Side-chain replacements in a minibinder against a Fusarium protein

The surface this binder covers is mostly helical, with charged and polar side chains lying beside a patch of small and medium hydrophobic ones. It belongs to a fungal N-terminal domain-containing protein from Fusarium, and the sequence used here may be just one domain of it.

Target sequence: MGNFGATVASLLDTYTDCLSLLKRFRSNRDEAEAAANETRSTLSSSLRSDRARIRRAYSSRLSQNGARFEKGDAPARSALRRIVKKLTTALANVVHALGGHEHQPVDYESLMALSNGSSLDAIRAMNDLSSRVGST

Starting minibinder, 85 residues: SREARRRAAERFAAFFRRLAAENAGSEDEDNVEAEASMRRQSSAFLRSQGHSEFQQYIMFRLFLDLRPSGNFDYLERLLYVIVSL

The predicted pose of the binder on its target:
């Protein structure tokens, strides 16, 4: 509901939406597309890895701390919501680029960097929350 | 067709503009109940238009991202792309 677990689920869903979007877009161009396909595959792998890392981190801390971790607190929920916003804005930019008249190239390297940084920030927020609830 | 997708995107953008107007007093990101209500209305509307669960989720997510700026013209362009998925 309005707890930290729901916010983590929202973050994981954002990664899933990015992956689904990448799968639905294809290039019909032959010549340059091998490099783009390789880069898109690398991004998909990175997104899956980052999503799995977030999921494992949450599950581990939930097992250690129980219901207080799942409920979380305002700072923890706010931190993850900020990450979801950044990723969703990036998702919008991908949609726009892929739907444009000229099919502008997607900046896959920036997306991978954002995904990785977002996963680390999410885990940092989880660690901070775990410290706050575990001290009692 | 392209024109049918364009008209669908216009209808969806109009729906989301109305949804935002109906919920103007609950723009706090922590207002879980208002967000859940808007998500249910969005899903019901898009489902009635024959759109997949993925389209429902991504369109609502984009709406929430653009709602604070009110840039529904940009939203409409994004919805046009999503309608064809």
């Amino acid at each position: 509901m309005g707890n930290f677990g729901a916010t983590v689920a929202s973050l994981l869903d954002t990664y899933t939406d990015c992956l689904s979007l990448l799968k639905r877009f294809r290039s019909n161009r032959d010549e340059a597309e091998a490099a783009a396909n390789e880069t898109r595959s690398t991004l998909s792998s990175s997104l899956r890895s980052d999503r799995a890392r977030i999921r494992r981190a949450y599950s581990s801390r939930l097992s250690q701390n129980g219901a207080r971790f799942e409920k979380g607190d305002a700072p923890a929920r706010s931190a993850l919501r900020r990450i979801v916003k950044k990723l969703t804005t990036a998702l919008a930019n991908v949609v726009h680029a892929l739907g444009g008249h000229e099919h502008q190239p997607v900046d896959y390297e920036s997306l991978m960097a954002l995904s990785n940084g977002s996963s680390l920030d999410a885990i940092r927020a989880m660690n901070d929350l775990s410290s706050r609830v575990g001290s009692t | 067709s392209r024109e049918a997708r364009r008209r669908a995107a216009e209808r969806f953008a109009a729906f989301f503009r109305r949804l935002a107007a109906e919920n103007a007093g609950s723009e706090d990101e922590d207002n879980v109940e208002a967000e859940a209500s808007m998500r249910r209305q969005s899903s019901a509307f898009l489902r009635s238009q024959g759109h997949s669960e993925f389209q429902q989720y991504i369109m609502f997510r984009l709406f929430l991202d653009l709602r604070p700026s009110g840039n529904f013209d940009y939203l409409e362009r994004l919805l046009y792309v999503i309608v064809s998925l």

All structures and effects on binding are a prediction model's estimates, presumably reasonable but never measured.

The binder meets the target mainly through its third and fourth helices. Each design below is made from the parent sequence, meaning the best one so far, and is compared with it.

1. The first design is E29F/R61P. Binder E29, in a loop, only grazes target R81, while R61 in helix 3 hydrogen-bonds to target T14, lies against T88 and forms a salt bridge with D17. Predicted affinity decreases sharply, and the starting sequence remains the parent. No reliable binding arrangement emerges. Proline removes the arginine's polar contacts and tends to break helices, which makes it the likelier cause, although E29F may contribute.

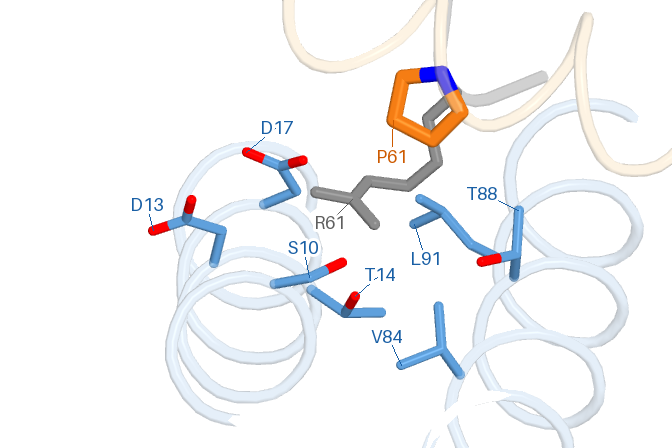
R61P overlaid on the parent pose, with the old side chain gray, the new one orange, and target residues including T14, D17 and T88 blue. Throughout, dashed lines are the polar contacts of just the one model drawn; the description keeps to bonds found in a majority of the models.

2. E29D/I82H shortens the loop glutamate near target R81 and replaces a helix 4 isoleucine that rests on target V95. The result is a large decrease in predicted affinity, and the binder cannot be placed with confidence. Aspartate preserves the loop's charge, so suspicion falls more on histidine, a polar ring that is a poor partner for valine.

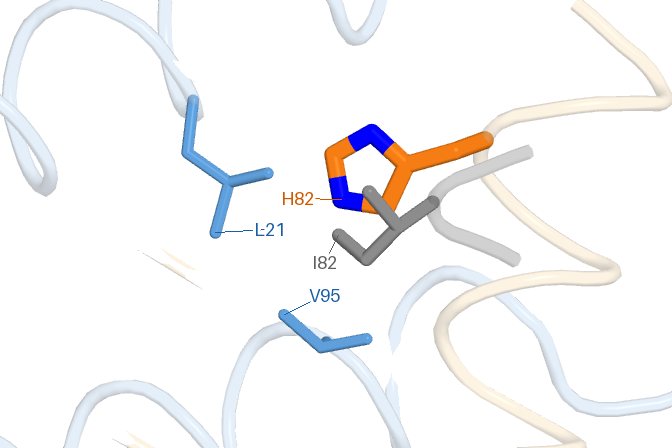
I82H overlaid on the parent pose, beside target L21 and V95.

3. Tryptophan enters at two sites in D30W/L78W. Binder D30 forms a salt bridge with target R81, and binder L78 nestles among target A92, V95 and H96. Predicted affinity decreases steeply, leaving no dependable model of the complex. A bulky indole may not fit where leucine lies so close to the target helix, but the two replacements cannot be judged separately.

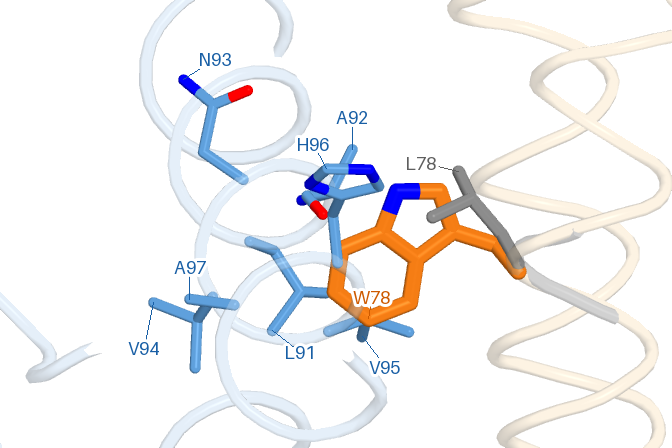
L78W overlaid on the parent pose, facing target A92, V95 and H96.

4. E29L/L85M changes the loop residue that brushes target R81 and the binder's last residue, which leans on target R24 and F25. This design shows a large decrease in predicted affinity, and its placement is uncertain. Leucine to methionine is usually a mild change and the loop contact is marginal, so the contacts do not explain the size of the loss.

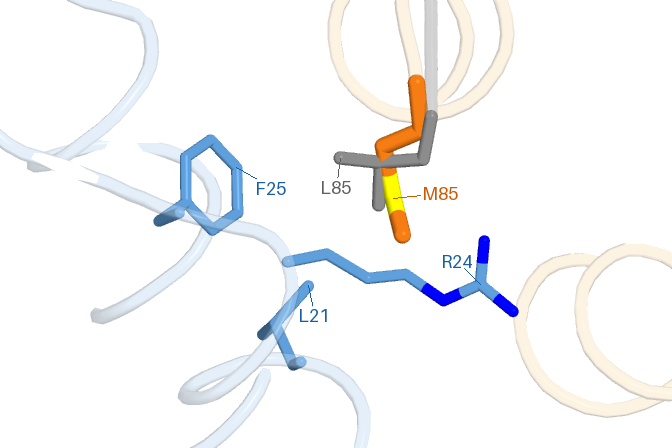
L85M overlaid on the parent pose, near target L21, R24 and F25.

5. In R61N/Y74S, small polar residues replace the arginine that engages target T14, D17 and T88 and the helix 4 tyrosine that touches target H96. Predicted affinity decreases greatly, with no trustworthy pose to inspect. Asparagine lacks the reach and charge for a salt bridge to target D17, which plausibly matters, and serine offers much less contact surface than tyrosine.

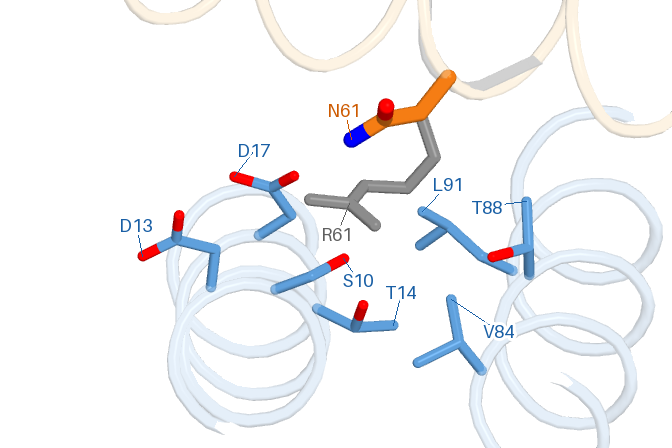
R61N overlaid on the parent pose, with target T14, D17 and T88.

6. F54L/L78P alters both contact helices. Binder F54 lies across target S20, L21 and R24, while binder L78 meets target A92, V95 and H96. A steep decrease in predicted affinity follows, and the new contacts cannot be read reliably. Proline probably distorts helix 4, and leucine at position 54 may cover less of the target than the aromatic ring does.

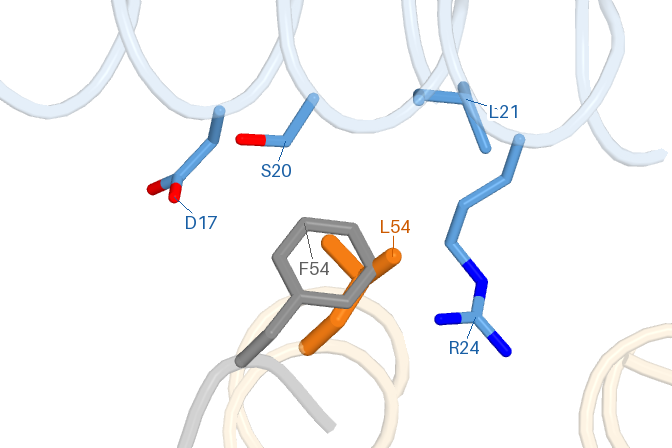
F54L beside target D17, S20, L21 and R24.

7. The same positions change in F54H/L78M, one facing target S20, L21 and R24, the other the patch around target V95. Predicted affinity again decreases by a wide margin, without a convincing complex. Neither new residue breaks helices as proline does, so at least one site seems sensitive to the side chain itself, perhaps to histidine's polarity or methionine's longer, more flexible shape.

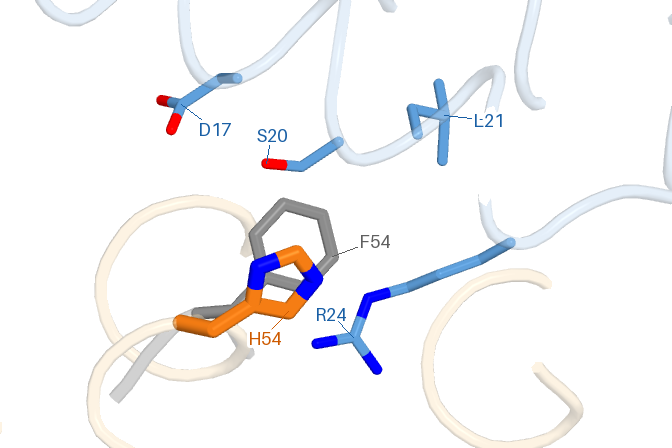
F54H overlaid on the parent pose, near target S20, L21 and R24.

8. L78V/L85W shrinks the leucine against target A92, V95 and H96 and enlarges the one against target R24 and F25. The pair brings a large decrease in predicted affinity, and the starting sequence is still the parent. With the binding geometry unresolved, the reasons are tentative: valine is shorter and less suited to a helix, and tryptophan may crowd the end of the interface.

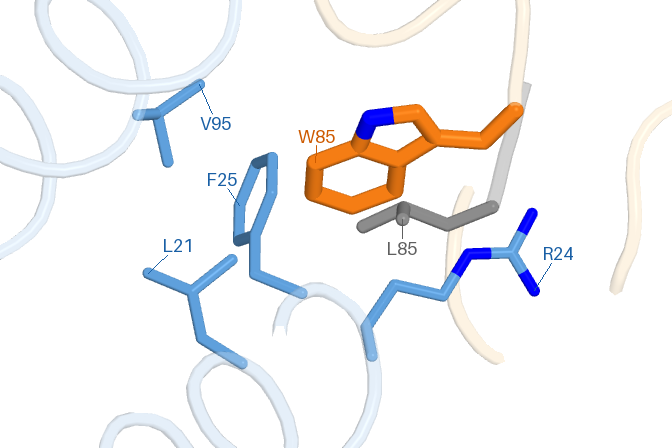
L85W with target L21, R24, F25 and V95.

9. Next comes D65L/Y74R. Binder D65 in helix 3 touches target T88 and hydrogen-bonds to T89, and binder Y74 rests against target H96. Predicted affinity increases greatly, and this design becomes the parent sequence. L65 keeps the contact with target T88 without the hydrogen bond, while R74 hydrogen-bonds to target N93. Elsewhere, binder E29 settles against target R81, and binder V81 and L85 lose touch with target F25. Leucine may avoid the cost of partly burying a carboxylate, and arginine is a good donor to an asparagine oxygen, but the gain belongs to the pair.

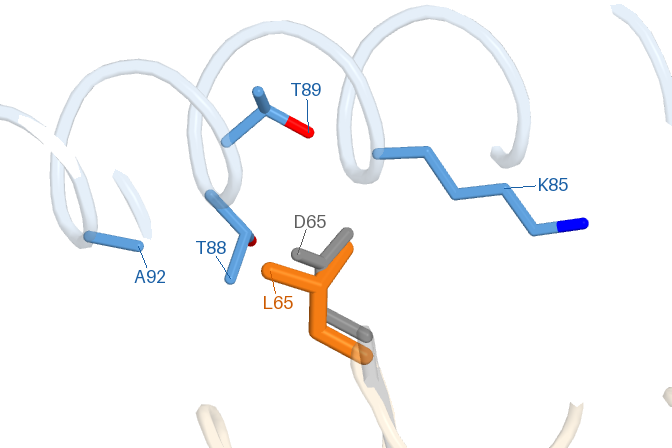
D65L facing target K85, T88, T89 and A92.

10. A13V/Y80E changes binder residues in helices 1 and 4, neither of which has a lasting contact with the target. Against the new parent sequence, predicted affinity decreases sharply. The new side chains make no consistent contact either, so the interface offers no direct explanation. One possibility is that they disturb the binder's own fold.

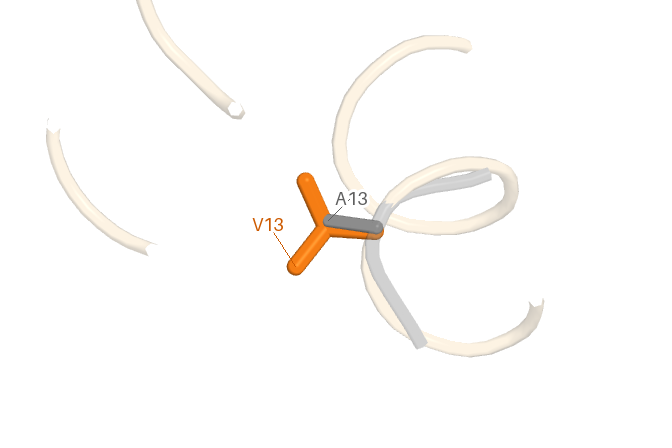
A13V in the binder, with no target residue close enough to be drawn.

11. In the parent sequence, binder E29 lies along target R81 and forms a salt bridge with K85, and binder L62 sits against target A92. With E29I/L62R, predicted affinity decreases greatly, and no well-defined complex results. A long, charged arginine is probably hard to accommodate opposite alanine's methyl group, although the loop isoleucine could share the blame.

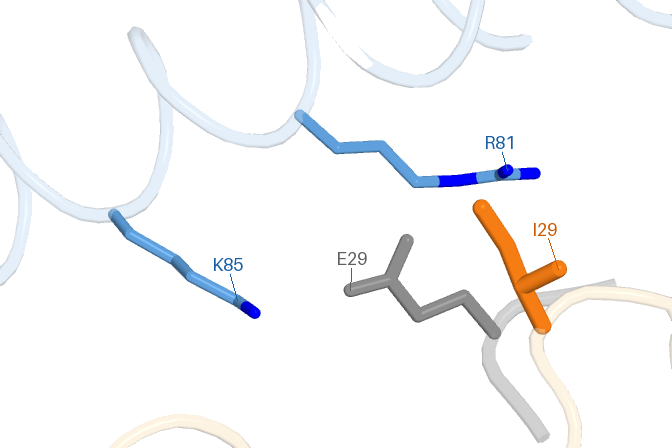
E29I overlaid on the parent pose, near target R81 and K85.

12. F54E/R74M replaces the ring that covers target S20, L21 and R24 and the arginine bonded to target N93. There is a large decrease in predicted affinity. Binder E54 retains only the contact with target S20, and M74 touches target H96 instead of bonding to N93. Losing nonpolar cover over target L21 and the stem of R24 is a likely cost, and the missing hydrogen bond may add to it.

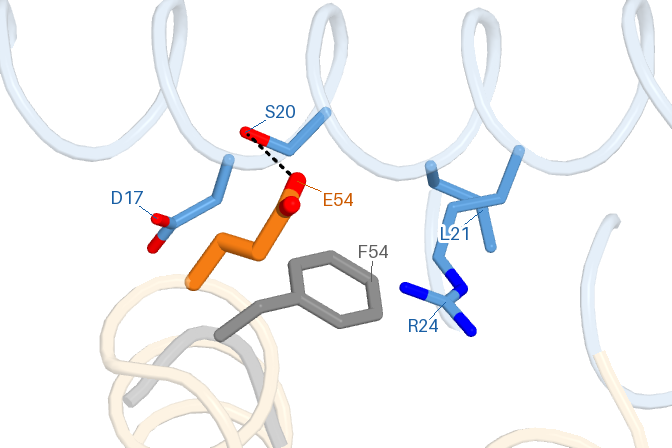
F54E beside target D17, S20, L21 and R24.

13. R74D/L85W reverses the charge of the residue bonded to target N93 and enlarges the terminal leucine beside target R24. Predicted affinity decreases steeply, and the binder's position is left in doubt. Aspartate is probably too short to stand in for arginine. L85W also appears in design 8, which casts suspicion on it, but neither design tests it alone.

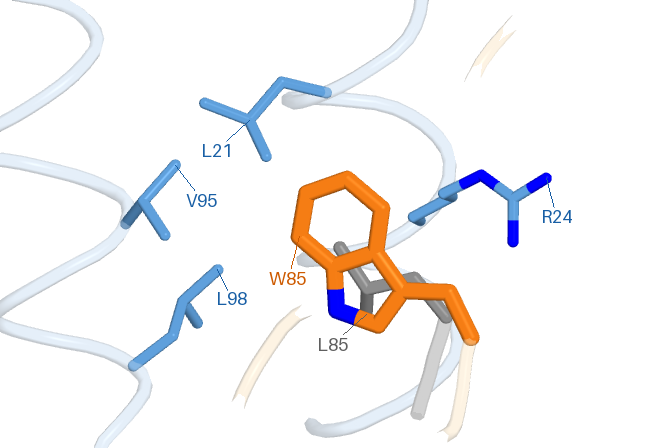
L85W with target L21, R24, V95 and L98.

14. F12A/Y57R combines a helix 1 position that has no regular target contact with a helix 3 tyrosine that just reaches target D17. Predicted affinity increases, and both replacements join the parent sequence. R57 lies against target D17 and forms a salt bridge with it, while A12 stays out of the interface. Binder V32 also gains contact with target G2, and binder I58 with target L91. Another positive partner for the target aspartate is the most direct explanation, though F12A might help by shifting the binder's helices.

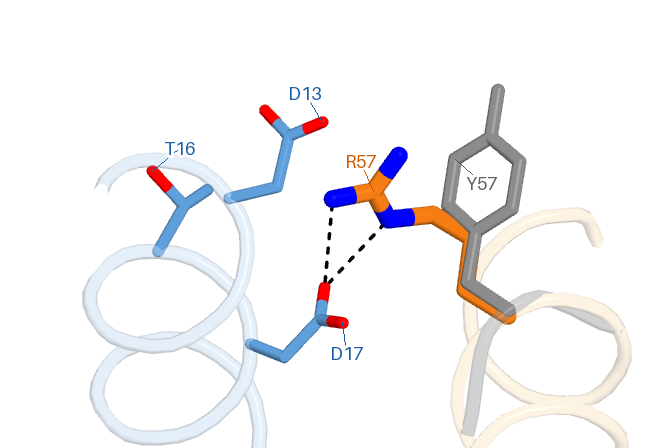
Y57R near target D13, T16 and D17.

15. E29A/D30A removes neighboring charges from the binder's loop. E29 touches target R81 and pairs with K85, and D30 forms salt bridges with target R77 and R81. Predicted affinity is essentially unchanged, so the parent sequence is kept. A29 only skims target R81, and A30 has no stable contact. Binder L65 picks up target T89, while binder V32 loses target G2. The loop's salt bridges seem to add little net benefit, perhaps because water solvates these charges about as well.

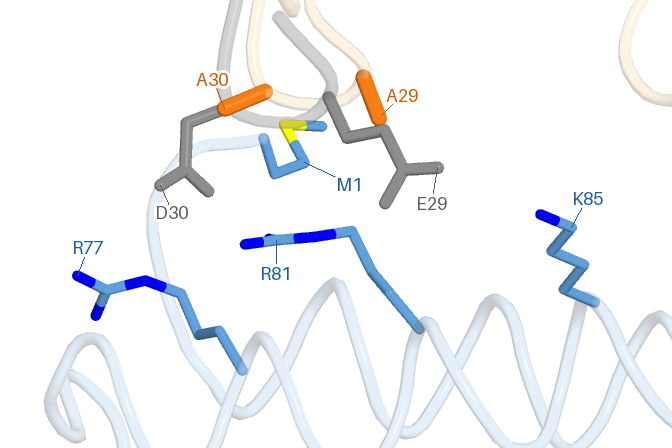
E29A and D30A with target M1, R77, R81 and K85.

16. Both replacements in F54P/R61M fall in helix 3, where F54 covers target S20, L21 and R24 and R61 engages target T14, D17 and T88. The design suffers a large decrease in predicted affinity and has no credible docking arrangement. Methionine keeps much of arginine's length but cannot form its salt bridge, and proline gives up the aromatic surface. Either loss could be responsible.

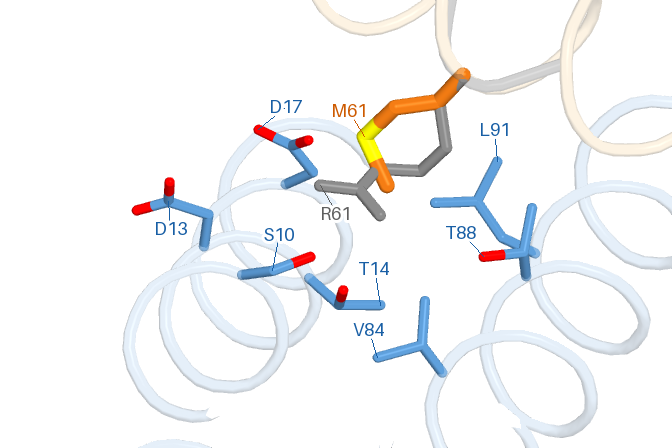
R61M overlaid on the parent pose, with target T14, D17 and T88.

17. R57I/R61E replaces the binder arginines that pair with target D17, the latter also bonded to target T14. Predicted affinity decreases drastically, and no pose is secure enough to show new contacts. Isoleucine is uncharged, and glutamate would be expected to repel the target aspartate. In contrast to the loop in design 15, this site appears to depend on complementary charge.

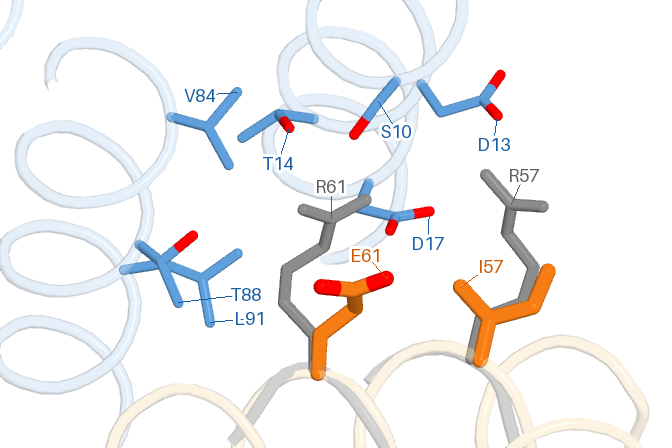
R57I and R61E overlaid on the parent pose, near target D13, T14, D17 and T88.

18. L78A/I82V trims hydrophobic side chains in helix 4, where L78 contacts target V95 and H96 and I82 contacts target V95. Predicted affinity decreases, and the parent sequence stands. Both smaller residues now make only glancing contact with the same partners. The binder's E29 also stops lying against target R81, its D30 loses the salt bridge to target R77, and its V32 leaves target G2. The shorter side chains probably leave space unfilled around target V95 and loosen the fit.

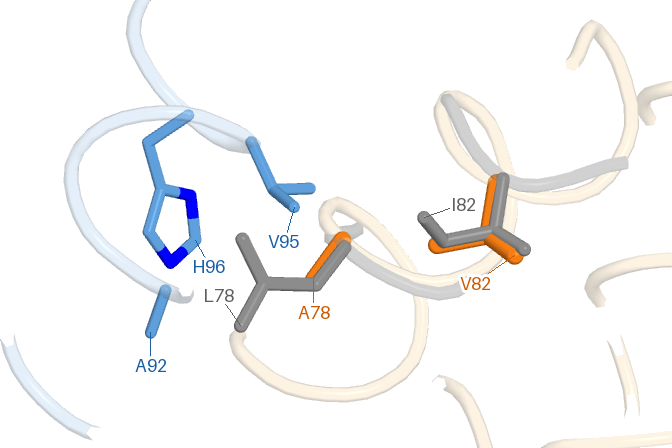
L78A and I82V facing target A92, V95 and H96.

The best sequence overall is design 14, which carries F12A/Y57R/D65L/Y74R relative to the start. Its predicted affinity is far higher than that of the starting binder, and its interface is modelled with confidence.

Final sequence: SREARRRAAERAAAFFRRLAAENAGSEDEDNVEAEASMRRQSSAFLRSQGHSEFQQRIMFRLFLLLRPSGNFDRLERLLYVIVSL

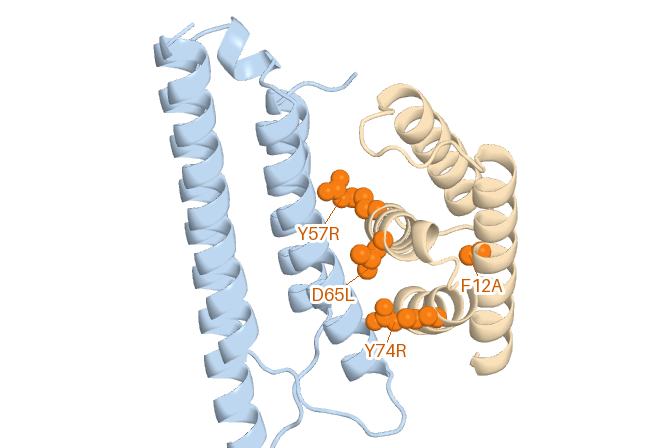
The whole final complex, with the target pale blue, the binder pale orange and the side chains that differ from the start as orange spheres.

The predictions favor a binder that brings positive charge to target D17 and closely fitted nonpolar side chains to the helix running from target T88 to G99. Arginines at binder positions 57 and 61 supply the charge, and R61 also hydrogen-bonds to target T14. On the nonpolar face, binder I58, L62 and L65 meet target L91, A92 and T88 respectively, while binder L78, V81 and I82 gather around target V95. An aromatic F54 covers target S20, L21 and R24, with binder L85 alongside. Leucine at 65 is favored together with arginine at 74, which reaches target N93.

The acidic loop residues at binder positions 29 and 30 appear dispensable, at least when both become alanine. The predictions disfavor designs with proline in the contact helices, a neutral or acidic residue at 61, polar side chains at 54, 62 or 82, or substitutes for leucine at 78 and 85. Positions outside the interface also call for care, as A13V/Y80E shows. Since every design changes two residues at once, these preferences are firmer for the pairs tried than for any single replacement.